# A nanobody against a FERM domain-containing protein

## The starting design

The starting design is a 124-residue nanobody set against a FERM domain-containing protein from Rhabditida, possibly a single domain of it. All structures and outcomes here are model predictions, and none comes from an assay.

Target: MTRNPSGSSCARGWILLSLCLGCFTPTDRFLPYLQCFIRQTCPAGRFAEYIESKLKRTLSNGTRNYPPNSVEIQASKMRKPVSIHITFMDGTIITVCVDSATTSREICDELAECISLKDSFGFSLYITYFDKVVSLGCGMDHIMDAISQCEQYATETAKEVVNPLWRFFYRKEIFSPWHDPR

Starting binder: QVQLVESGGGSVQAGGSLRLSCAASGSLSSFNAMAWFRQAPGKGREGVAVIAGTPEYADAVKGRFTISQDNAKNTLYLQMNSLKPEDTAMYYCAATNRVVSESRIFNPSRYQYWGQGTQVTVSS

Computed backbone of the complex, before any changes:
């Protein structure tokens, strides 16, 4: 029943790599070398397959603009999916399982099916934090970048951390000449 | 690319137990959800048990079936106790990387990868 602590630093390095490849892709010229390195040097337990799955998602949905946020780090340490809550205007909350590469389109498509929305025209995903309301649309924006932006904003402005720090909403867009959602 | 292979099916008398296993070629921990579905002859495929962070069960199997995931062995399990003749079906392992809402976790359309199934037959 001896625990082997000698792998602790190695495991942290591989967790970090998985977080990075879940957000960013290497250049096309470097990618084959990285894939070979992962296959040859990864620890046991199918960690190479785990990282390659993360990389495949990132290649499909594009690179992130922000580094992994606290929710992603926690999920990676636990090797569990990320769960987020999305609130509708009537107060209903739907929980969805997502990953680091998930786009607002993927969320919007799932939510429209959840509520049997035949015409999703004009509906959009939003995030709110502090005094900000930001439209995420239903396109290729990464929802985890929105959380990372929120965390960065809180840190850079020394604002008090509140719980919850951010909230997601799904609603029909409201167009106004004096309001420009971001 | 991702292959799922079920095993552990067979014939058993009512009241008996079976444990199904699902071996994966990819990493189980990379999926948003892993599930067991079943299909009786002439019927549609129905959800039995799902792990999406936490386990969830169809009402017909609650208290009798337990889903579990062993990341070290990269294997998904379904422990089936107190089996009934109506549990007779082909059992399928499924997995997905798609966004999955809690209300659609038992919808087979959400699952990208499927095994070929293992037969479970419960005789009275």
């Amino acid at each position: 029943m001896t625990r082997n602590p000698s792998g602790s630093s190695c495991a942290r390095g591989w967790i970090l790599l998985s977080l990075c490849l879940g957000c960013f892709t290497p250049t096309d010229r470097f990618l084959p070398y990285l894939q070979c390195f992962i296959r040859q040097t990864c620890p046991a337990g199918r960690f190479a397959e785990y990282i390659e799955s993360k990389l495949k998602r990132t290649l499909s949905n594009g690179t992130r603009n922000y580094p992994p946020n606290s929710v992603e780090i926690q999920a990676s340490k636990m090797r569990k999916p990320v769960s987020i809550h999305i609130t509708f205007m009537d107060g209903t909350i739907i929980t969805v399982c997502v990953d680091s590469a998930t786009t607002s389109r993927e969320i919007c498509d799932e939510l429209a099916e959840c509520i049997s929305l035949k015409d999703s025209f004009g509906f959009s995903l939003y995030i709110t934090y502090f005094d900000k309301v930001v439209s995420l649309g239903c396109g290729m924006d990464h929802i985890m970048d929105a959380i990372s932006q929120c965390e960065q904003y809180a840190t850079e402005t020394a604002k008090e951390v509140v719980n919850p720090l951010w909230r997601f909403f799904y609603r029909k867009e409201i167009f106004s000449p004096w309001h420009d959602p971001r | 690319q991702v292959q799922l292979v079920e095993s552990g099916g067979g014939s058993v008398q009512a009241g008996g137990s079976l444990r199904l296993s699902c071996a994966a070629s990819g990493s189980l921990s990379s999926f948003n959800a892993m599930a067991w579905f079943r299909q009786a002859p002439g019927k549609g495929r129905e959800g039995v048990a799902v792990i999406a962070g936490t386990p969830e069960y169809a009402d017909a199997v609650k208290g009798r079936f337990t889903i579990s995931q062993d990341n070290a062995k990269n294997t998904l399990y379904l422990q089936m106790n107190s089996l009934k003749p109506e549990d007779t079906a082909m059992y399928y392992c499924a997995a997905t990387n798609r966004v999955v809402s809690e209300s659609r976790i038992f919808n087979p359309s959400r699952y990208q990868y499927w095994g070929q199934g293992t037969q479970v037959t419960v005789s009275s």

Numbering runs sequentially along each chain, without an antibody scheme. The binder's CDR3 pairs with a target strand, Val100 and Glu102 making backbone hydrogen bonds to the target's Cys97 and Thr95. Binder Ser101, Arg104 and Arg110 converge on Glu110 in a target helix. CDR1 lies against the target's Glu49, Tyr50, Ser53 and Arg79, and the framework reaches target Arg46. Each trial makes substitutions in the baseline, the best binder so far.

## The strand pairing and its surroundings

Trial 1 changes phenylalanine 31 to glutamate and serine 101 to threonine. Phe31 grazes the target's Pro81, while Ser101 hydrogen-bonds to target Glu110. The variant ranks worse. Thr101 keeps those bonds and adds packing on the target's Ile94, Val96 and Cys114, and binder Arg104 and Arg110 gain salt bridges to target Glu113. However, binder Ser29 loses its hydrogen bond to target Arg79. Glu31 still only grazes Pro81, so any cost of replacing the aromatic ring may lie within the binder's own loop.

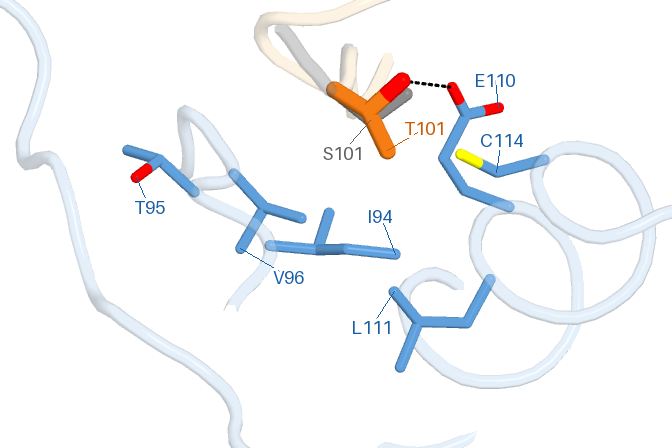
Serine 101 to threonine near the target's Ile94, Val96 and Glu110, with the old side chain gray, the new one orange and target residues blue. Each close-up shows one of several predicted models, with close polar atoms joined by dashes; some don't hold up in repeat predictions, and the text doesn't count them.

Trial 2 takes asparagine 97 to threonine and glutamate 102 to tyrosine. Asn97 brushes the target's Ser53 and Arg57, and Glu102 pairs with and packs on target Thr95. The pair is predicted to be advantageous and becomes the baseline. Tyr102 keeps the pairing and extends its packing to target Cys97, while Thr97 stays peripheral. A ring may cover this strand better than a carboxylate, though neither substitution is tested alone. Binder Ser30 loses its bond to target Ser53, and Val99 its packing on target Val96.

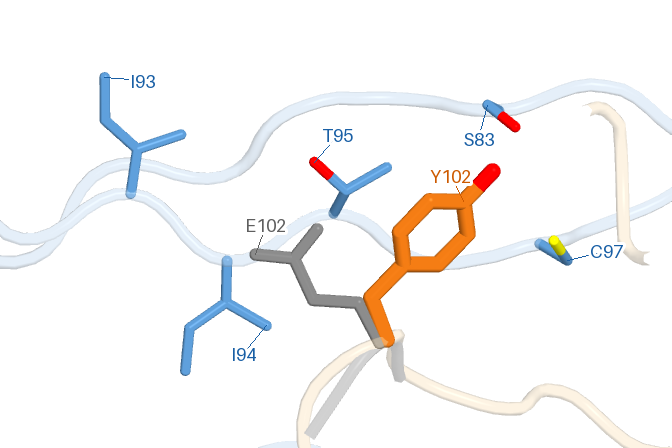
Glutamate 102 to tyrosine beside the target's Ser83, Thr95 and Cys97.

In trial 3, serine 29 becomes aspartate and valine 100 becomes isoleucine. Ser29 packs on the target's Tyr50 and hydrogen-bonds to its Arg79, and Val100 pairs with target Cys97. Both together are predicted to be tolerated, and the baseline stands. Ile100 preserves the pairing. Asp29 forms a salt bridge with Arg79, but binder Ser27 loses its bond to that arginine, so gain and loss may cancel.

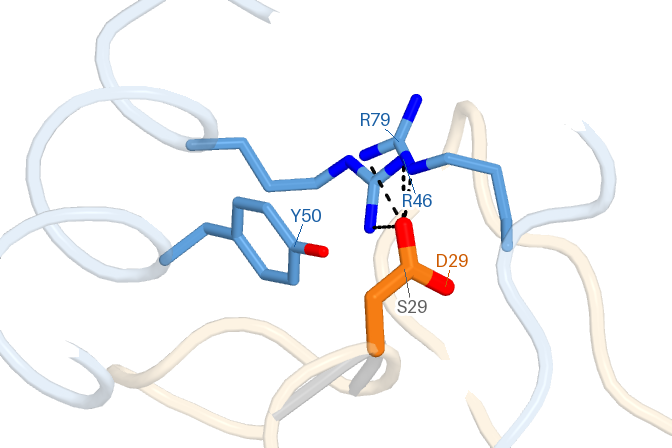
Serine 29 to aspartate with the target's Arg46, Tyr50 and Arg79.

Trial 4 combines glycine 26 to proline with valine 99 to isoleucine. Gly26 lightly touches the target's Arg46 and Glu49, and Val99 sits against target Val98, Thr102, Glu106 and Glu110. This ranks far worse, with no reliable placement of the binder. Proline could restrict the CDR1 backbone, or isoleucine could overfill a snug site.

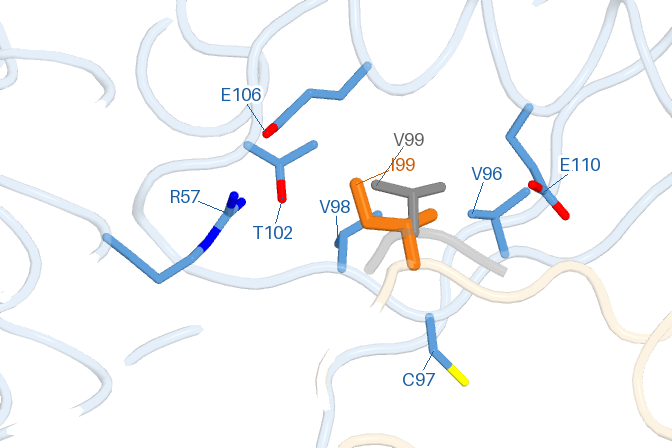
Valine 99 to isoleucine among the target's Val98, Thr102, Glu106 and Glu110.

Trial 5 changes valine 99 to leucine and serine 101 to asparagine, two residues that both rest on the target's Glu110. The result is predicted to be severely damaging, and no dependable complex emerges. Both replacements are larger and flank the strand-pairing Val100, so crowding between the target's strand and helix is plausible.

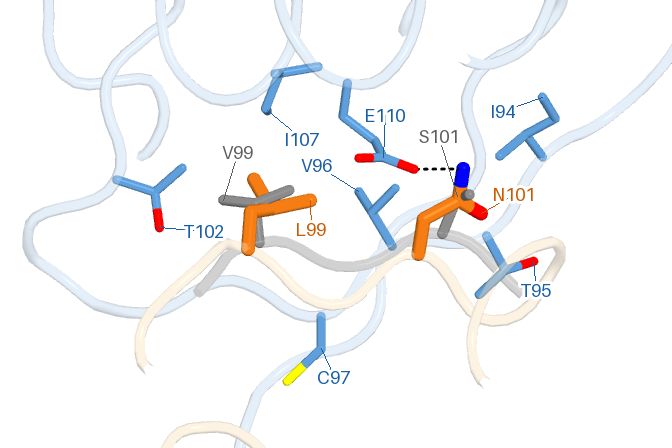
Valine 99 to leucine and serine 101 to asparagine near the target's Val96, Ile107 and Glu110.

## CDR1 and the tip of CDR3

Trial 6 makes serine 30 aspartate and tyrosine 102 tryptophan. Ser30 skims the target's Glu49, Tyr50 and Ser53, while Tyr102 lies on target Thr95 and Cys97. The design ranks much worse, and its position is uncertain. Aspartate may be repelled by Glu49, or the double ring may be too bulky for the strand.

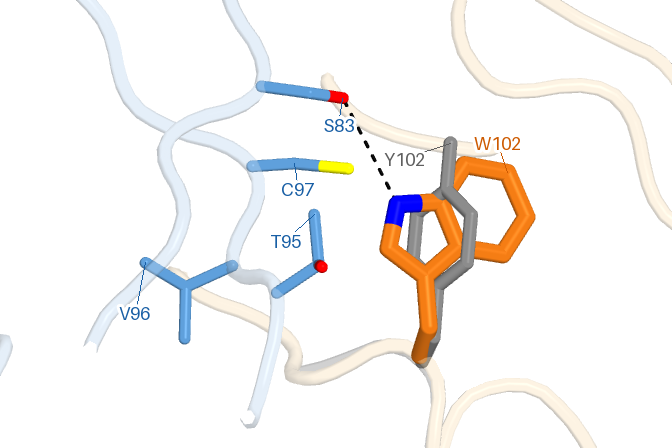
Tyrosine 102 to tryptophan by the target's Ser83, Thr95 and Cys97.

Trial 7 pairs serine 27 to tyrosine with alanine 52 to serine. Ser27 packs on the target's Glu49 and Tyr50 and hydrogen-bonds to its Arg79, while Ala52 hardly reaches target Cys97. The predicted effect is heavily damaging. Tyr27 retains only Tyr50, and binder Ser29 also loses its Arg79 bond. Ser52 stays marginal, near target Pro81 and Cys97. A large ring at 27 probably disrupts an arrangement suited to small hydroxyl groups, though Ser52 may contribute.

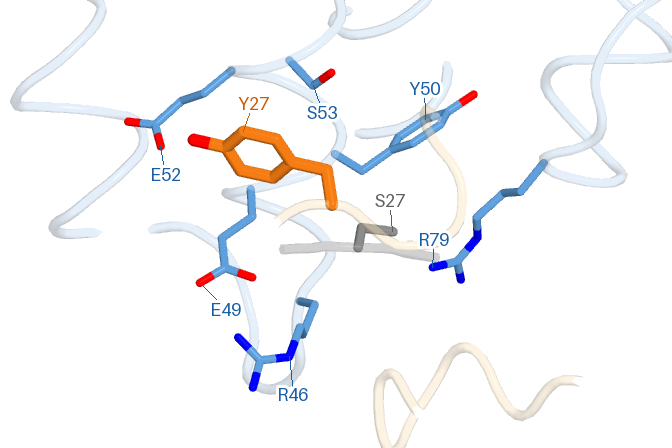
Serine 27 to tyrosine near the target's Glu49, Tyr50 and Arg79.

Trial 8 changes tyrosine 102 to phenylalanine and serine 103 to tyrosine. Tyr102 covers the target's Thr95 and Cys97, and Ser103 just reaches target Cys114. The ranking is essentially unchanged, so neither is kept. Phe102 makes the same contacts, suggesting that the hydroxyl is dispensable here. Tyr103 packs on Cys114 without evident benefit.

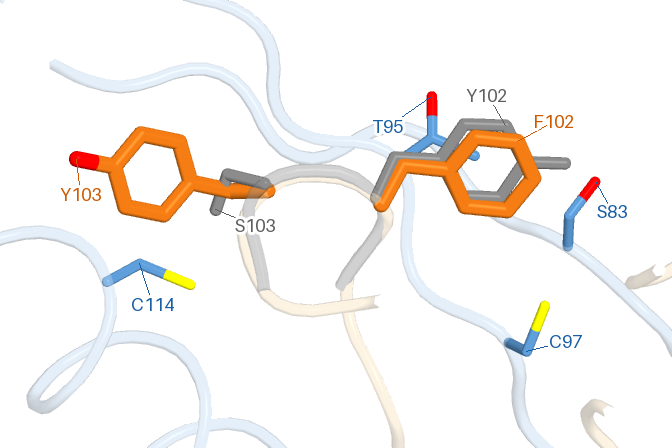
Tyrosine 102 to phenylalanine and serine 103 to tyrosine with the target's Thr95, Cys97 and Cys114.

Trial 9 takes valine 100 to isoleucine and serine 103 to isoleucine. Val100 pairs with the target's Cys97, and Ser103 has only its faint contact with target Cys114. The variant ranks better, and both substitutions enter the baseline. Ile100 keeps the pairing, Ile103 packs on the target's Ile94 and Cys114, and binder Tyr102 gains a hydrogen bond to target Ser83. Since Ile100 brought no net gain in trial 3, the new hydrophobic contact at 103 is the likelier reason.

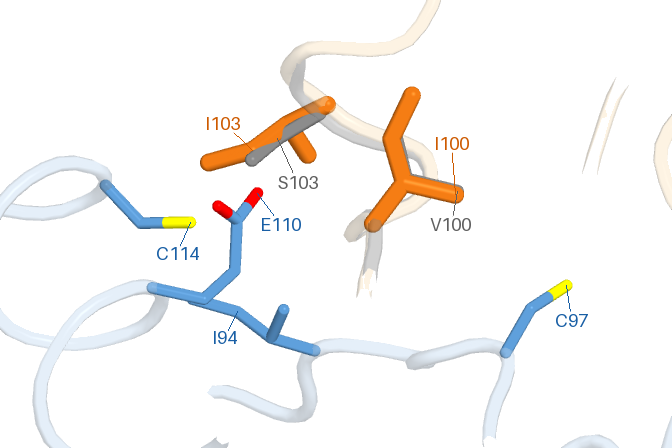
Valine 100 to isoleucine and serine 103 to isoleucine beside the target's Ile94, Cys97 and Cys114.

## Side chains along the paired strand

In trial 10, serine 29 becomes aspartate and isoleucine 100 becomes arginine. Ser29 contacts the target's Tyr50 and Arg79, and Ile100 pairs with target Cys97. This is predicted to be very damaging, leaving no trustworthy pose. Asp29 was tolerated alongside Ile100 in trial 3, so suspicion falls on arginine. Despite the acidic target helix nearby, it may support the strand less well than a β-branched hydrophobic residue.

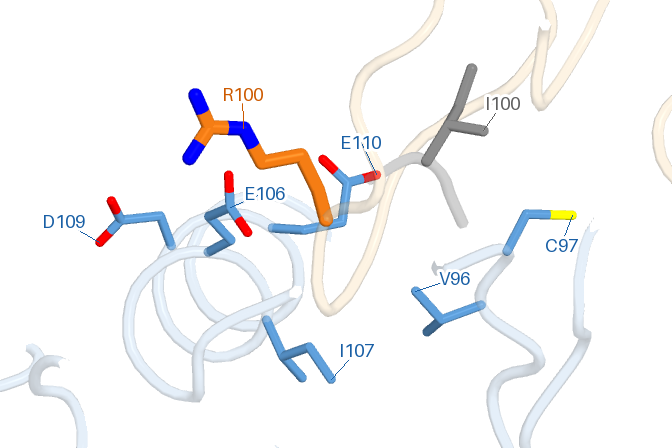
Isoleucine 100 to arginine, laid onto the earlier design's pose, near the target's Cys97, Glu106 and Glu110.

Trial 11 returns isoleucine 100 to valine and changes tyrosine 102 to lysine. Both old residues pair with the target strand, and Tyr102 also contacts target Ser83 and Cys97. The combination is predicted to be tolerated but does not displace the baseline. Both backbone pairings survive. Lys102 packs on target Thr95 but gives up Ser83 and Cys97, while binder Asn32 gains packing on target Val98. Apparently position 102 need not be aromatic.

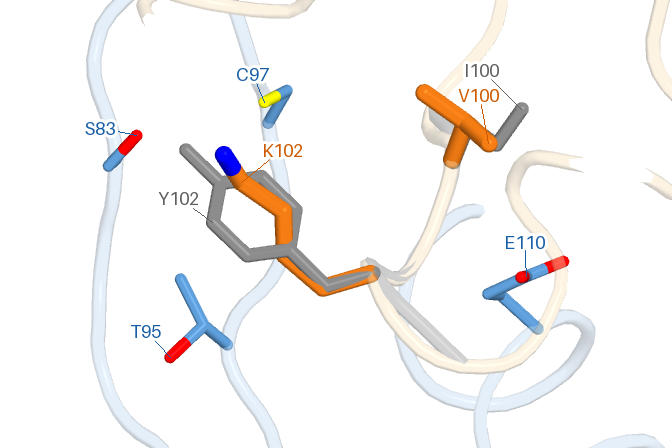
Tyrosine 102 to lysine and isoleucine 100 to valine with the target's Ser83, Thr95 and Cys97.

Trial 12 changes phenylalanine 31 to tyrosine and isoleucine 100 to asparagine. Phe31 is at the fringe of target Pro81, and Ile100 is paired with target Cys97. The design ranks far worse and cannot be placed with confidence. Asparagine is a poor strand former, which would fit the arginine result, but the added hydroxyl at 31 cannot be excluded.

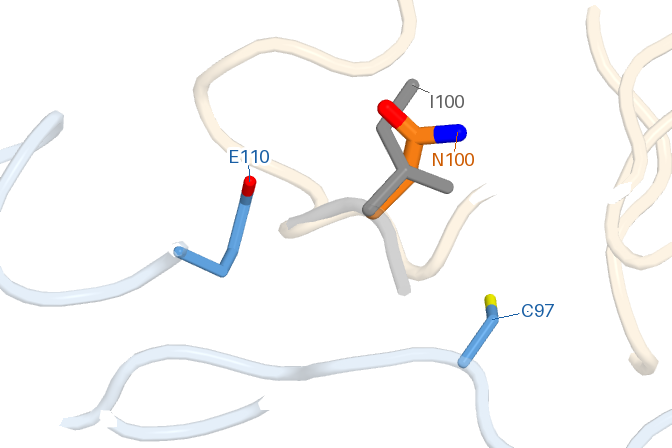
Isoleucine 100 to asparagine near the target's Cys97 and Glu110.

Trial 13 brings asparagine 32 to arginine and serine 101 to valine. Asn32 packs on the target's Cys97, and Ser101 hydrogen-bonds to target Glu110. These are predicted to be strongly damaging, and the docking becomes unreliable. Valine has no hydroxyl to offer Glu110, and arginine may be too long and charged for the surface around Cys97. Either could suffice.

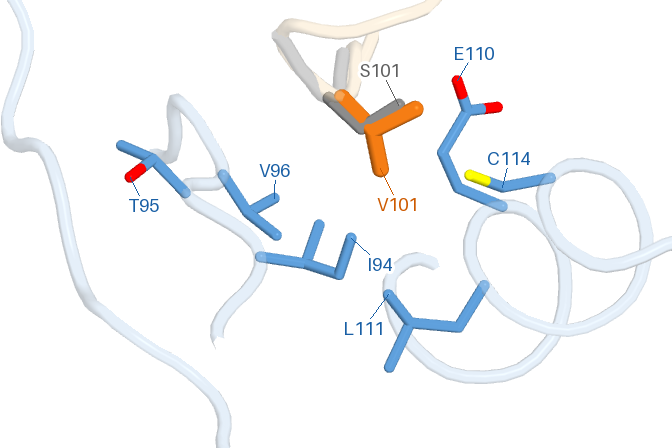
Serine 101 to valine among the target's Ile94, Val96 and Glu110.

## The flanks of the interface

Trial 14 changes serine 29 to lysine and threonine 97 to methionine. Ser29 packs on the target's Tyr50 and Arg79 and bonds to the latter's backbone, while Thr97 grazes target Ser53 and Arg57. The variant ranks worse. Met97 packs on Ser53, but Lys29 keeps only a slight touch on Tyr50. Binder Ser27 and Tyr102 lose their bonds to target Arg79 and Ser83, respectively. Repulsion between lysine and Arg79 is a plausible cause, consistent with aspartate being tolerated.

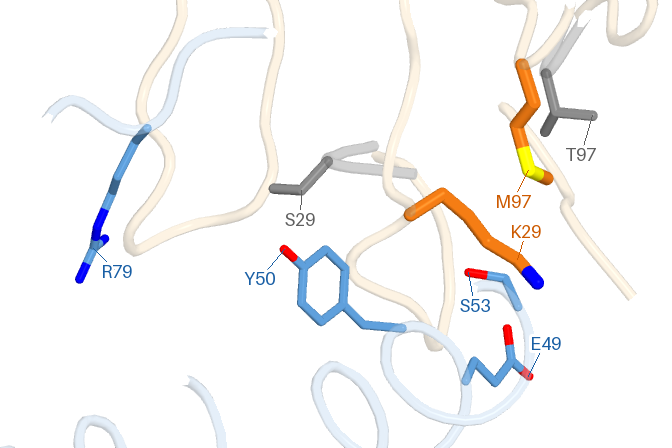
Serine 29 to lysine and threonine 97 to methionine near the target's Tyr50, Ser53 and Arg79.

Trial 15 takes arginine 104 to threonine and arginine 110 to lysine. Both arginines form salt bridges with the target's Glu110, and Arg104 also packs on target Glu113 and Cys114. The pair is predicted to be damaging. Lys110 bridges both glutamates, and Thr104 hydrogen-bonds to Glu110, but the salt bridge from 104 and its Cys114 contact are gone. Binder Tyr102 also loses its bonds to target Thr95 and Ser83, suggesting that CDR3 shifts at the expense of its strand pairing.

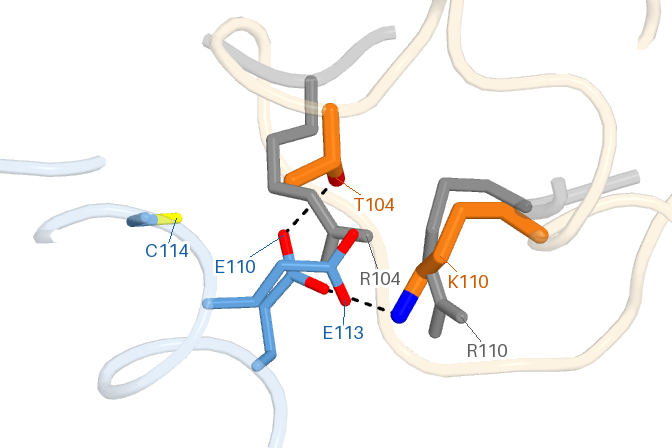
Arginine 104 to threonine and arginine 110 to lysine facing the target's Glu110, Glu113 and Cys114.

Trial 16 changes asparagine 32 to leucine and glutamate 56 to leucine. Asn32 rests on the target's Cys97, and Glu56, in CDR2, has no stable target contact. This ranks better and becomes the baseline. Leu32 packs on target Cys97 and Val98, a nonpolar surface that probably suits it. Binder Val99 meanwhile loses target Val98, and Tyr102 loses target Ser83 and Cys97. Leu56 stays clear of the target, so contacts cannot explain any share it has in the gain.

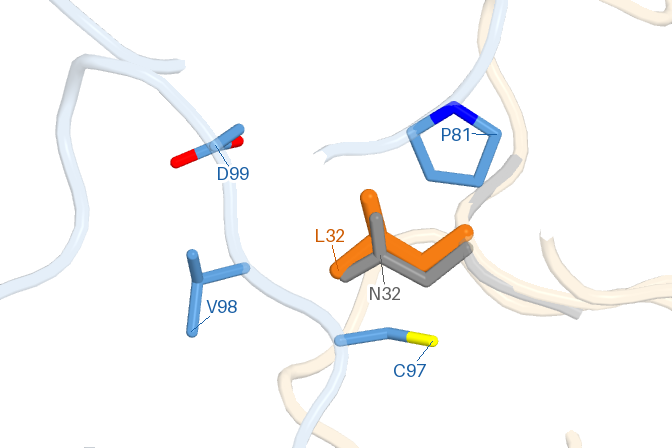
Asparagine 32 to leucine beside the target's Pro81, Cys97 and Val98.

## What the target favors

The best design is that of trial 16, which carries Leu32, Leu56, Thr97, Ile100, Tyr102 and Ile103. It ranks far better than the start, and its interface is predicted with confidence.

Final binder: QVQLVESGGGSVQAGGSLRLSCAASGSLSSFLAMAWFRQAPGKGREGVAVIAGTPLYADAVKGRFTISQDNAKNTLYLQMNSLKPEDTAMYYCAATTRVISYIRIFNPSRYQYWGQGTQVTVSS

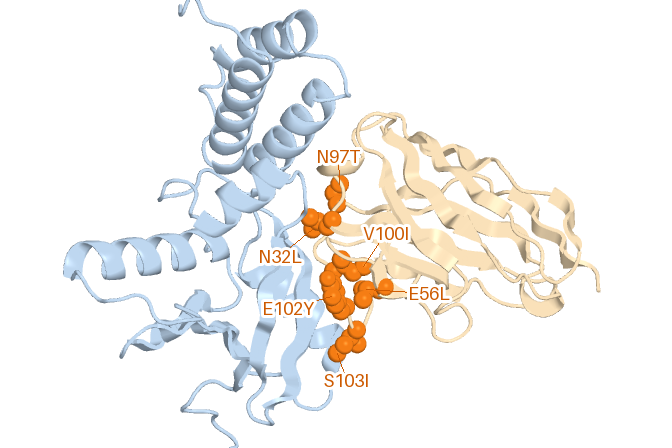
The final complex, target pale blue and binder pale orange, with side chains that differ from the start as orange spheres.

Because substitutions come in pairs, preferences at single positions are inferences. The predictions favor a CDR3 whose residues 100 and 102 pair with the target's Cys97 and Thr95. Binder position 100 suits valine or isoleucine, while 102 accepts tyrosine, phenylalanine or lysine. Against the helix bearing target Glu110, they favor binder Val99, Ser101, Arg104 and Arg110. Aliphatic side chains suit the flanks: isoleucine at 103 for the target's Ile94 and Cys114, and leucine at 32 for its Cys97 and Val98. In CDR1, small polar residues at 27 and 29 best serve target Tyr50 and Arg79.

The predictions disfavor designs with extra bulk at binder positions 27, 99 or 101, tryptophan at 102, arginine or asparagine at 100, or positive charge at 29 or 32. New contacts elsewhere do not appear to compensate for losing the strand pairing or the hold on target Arg79.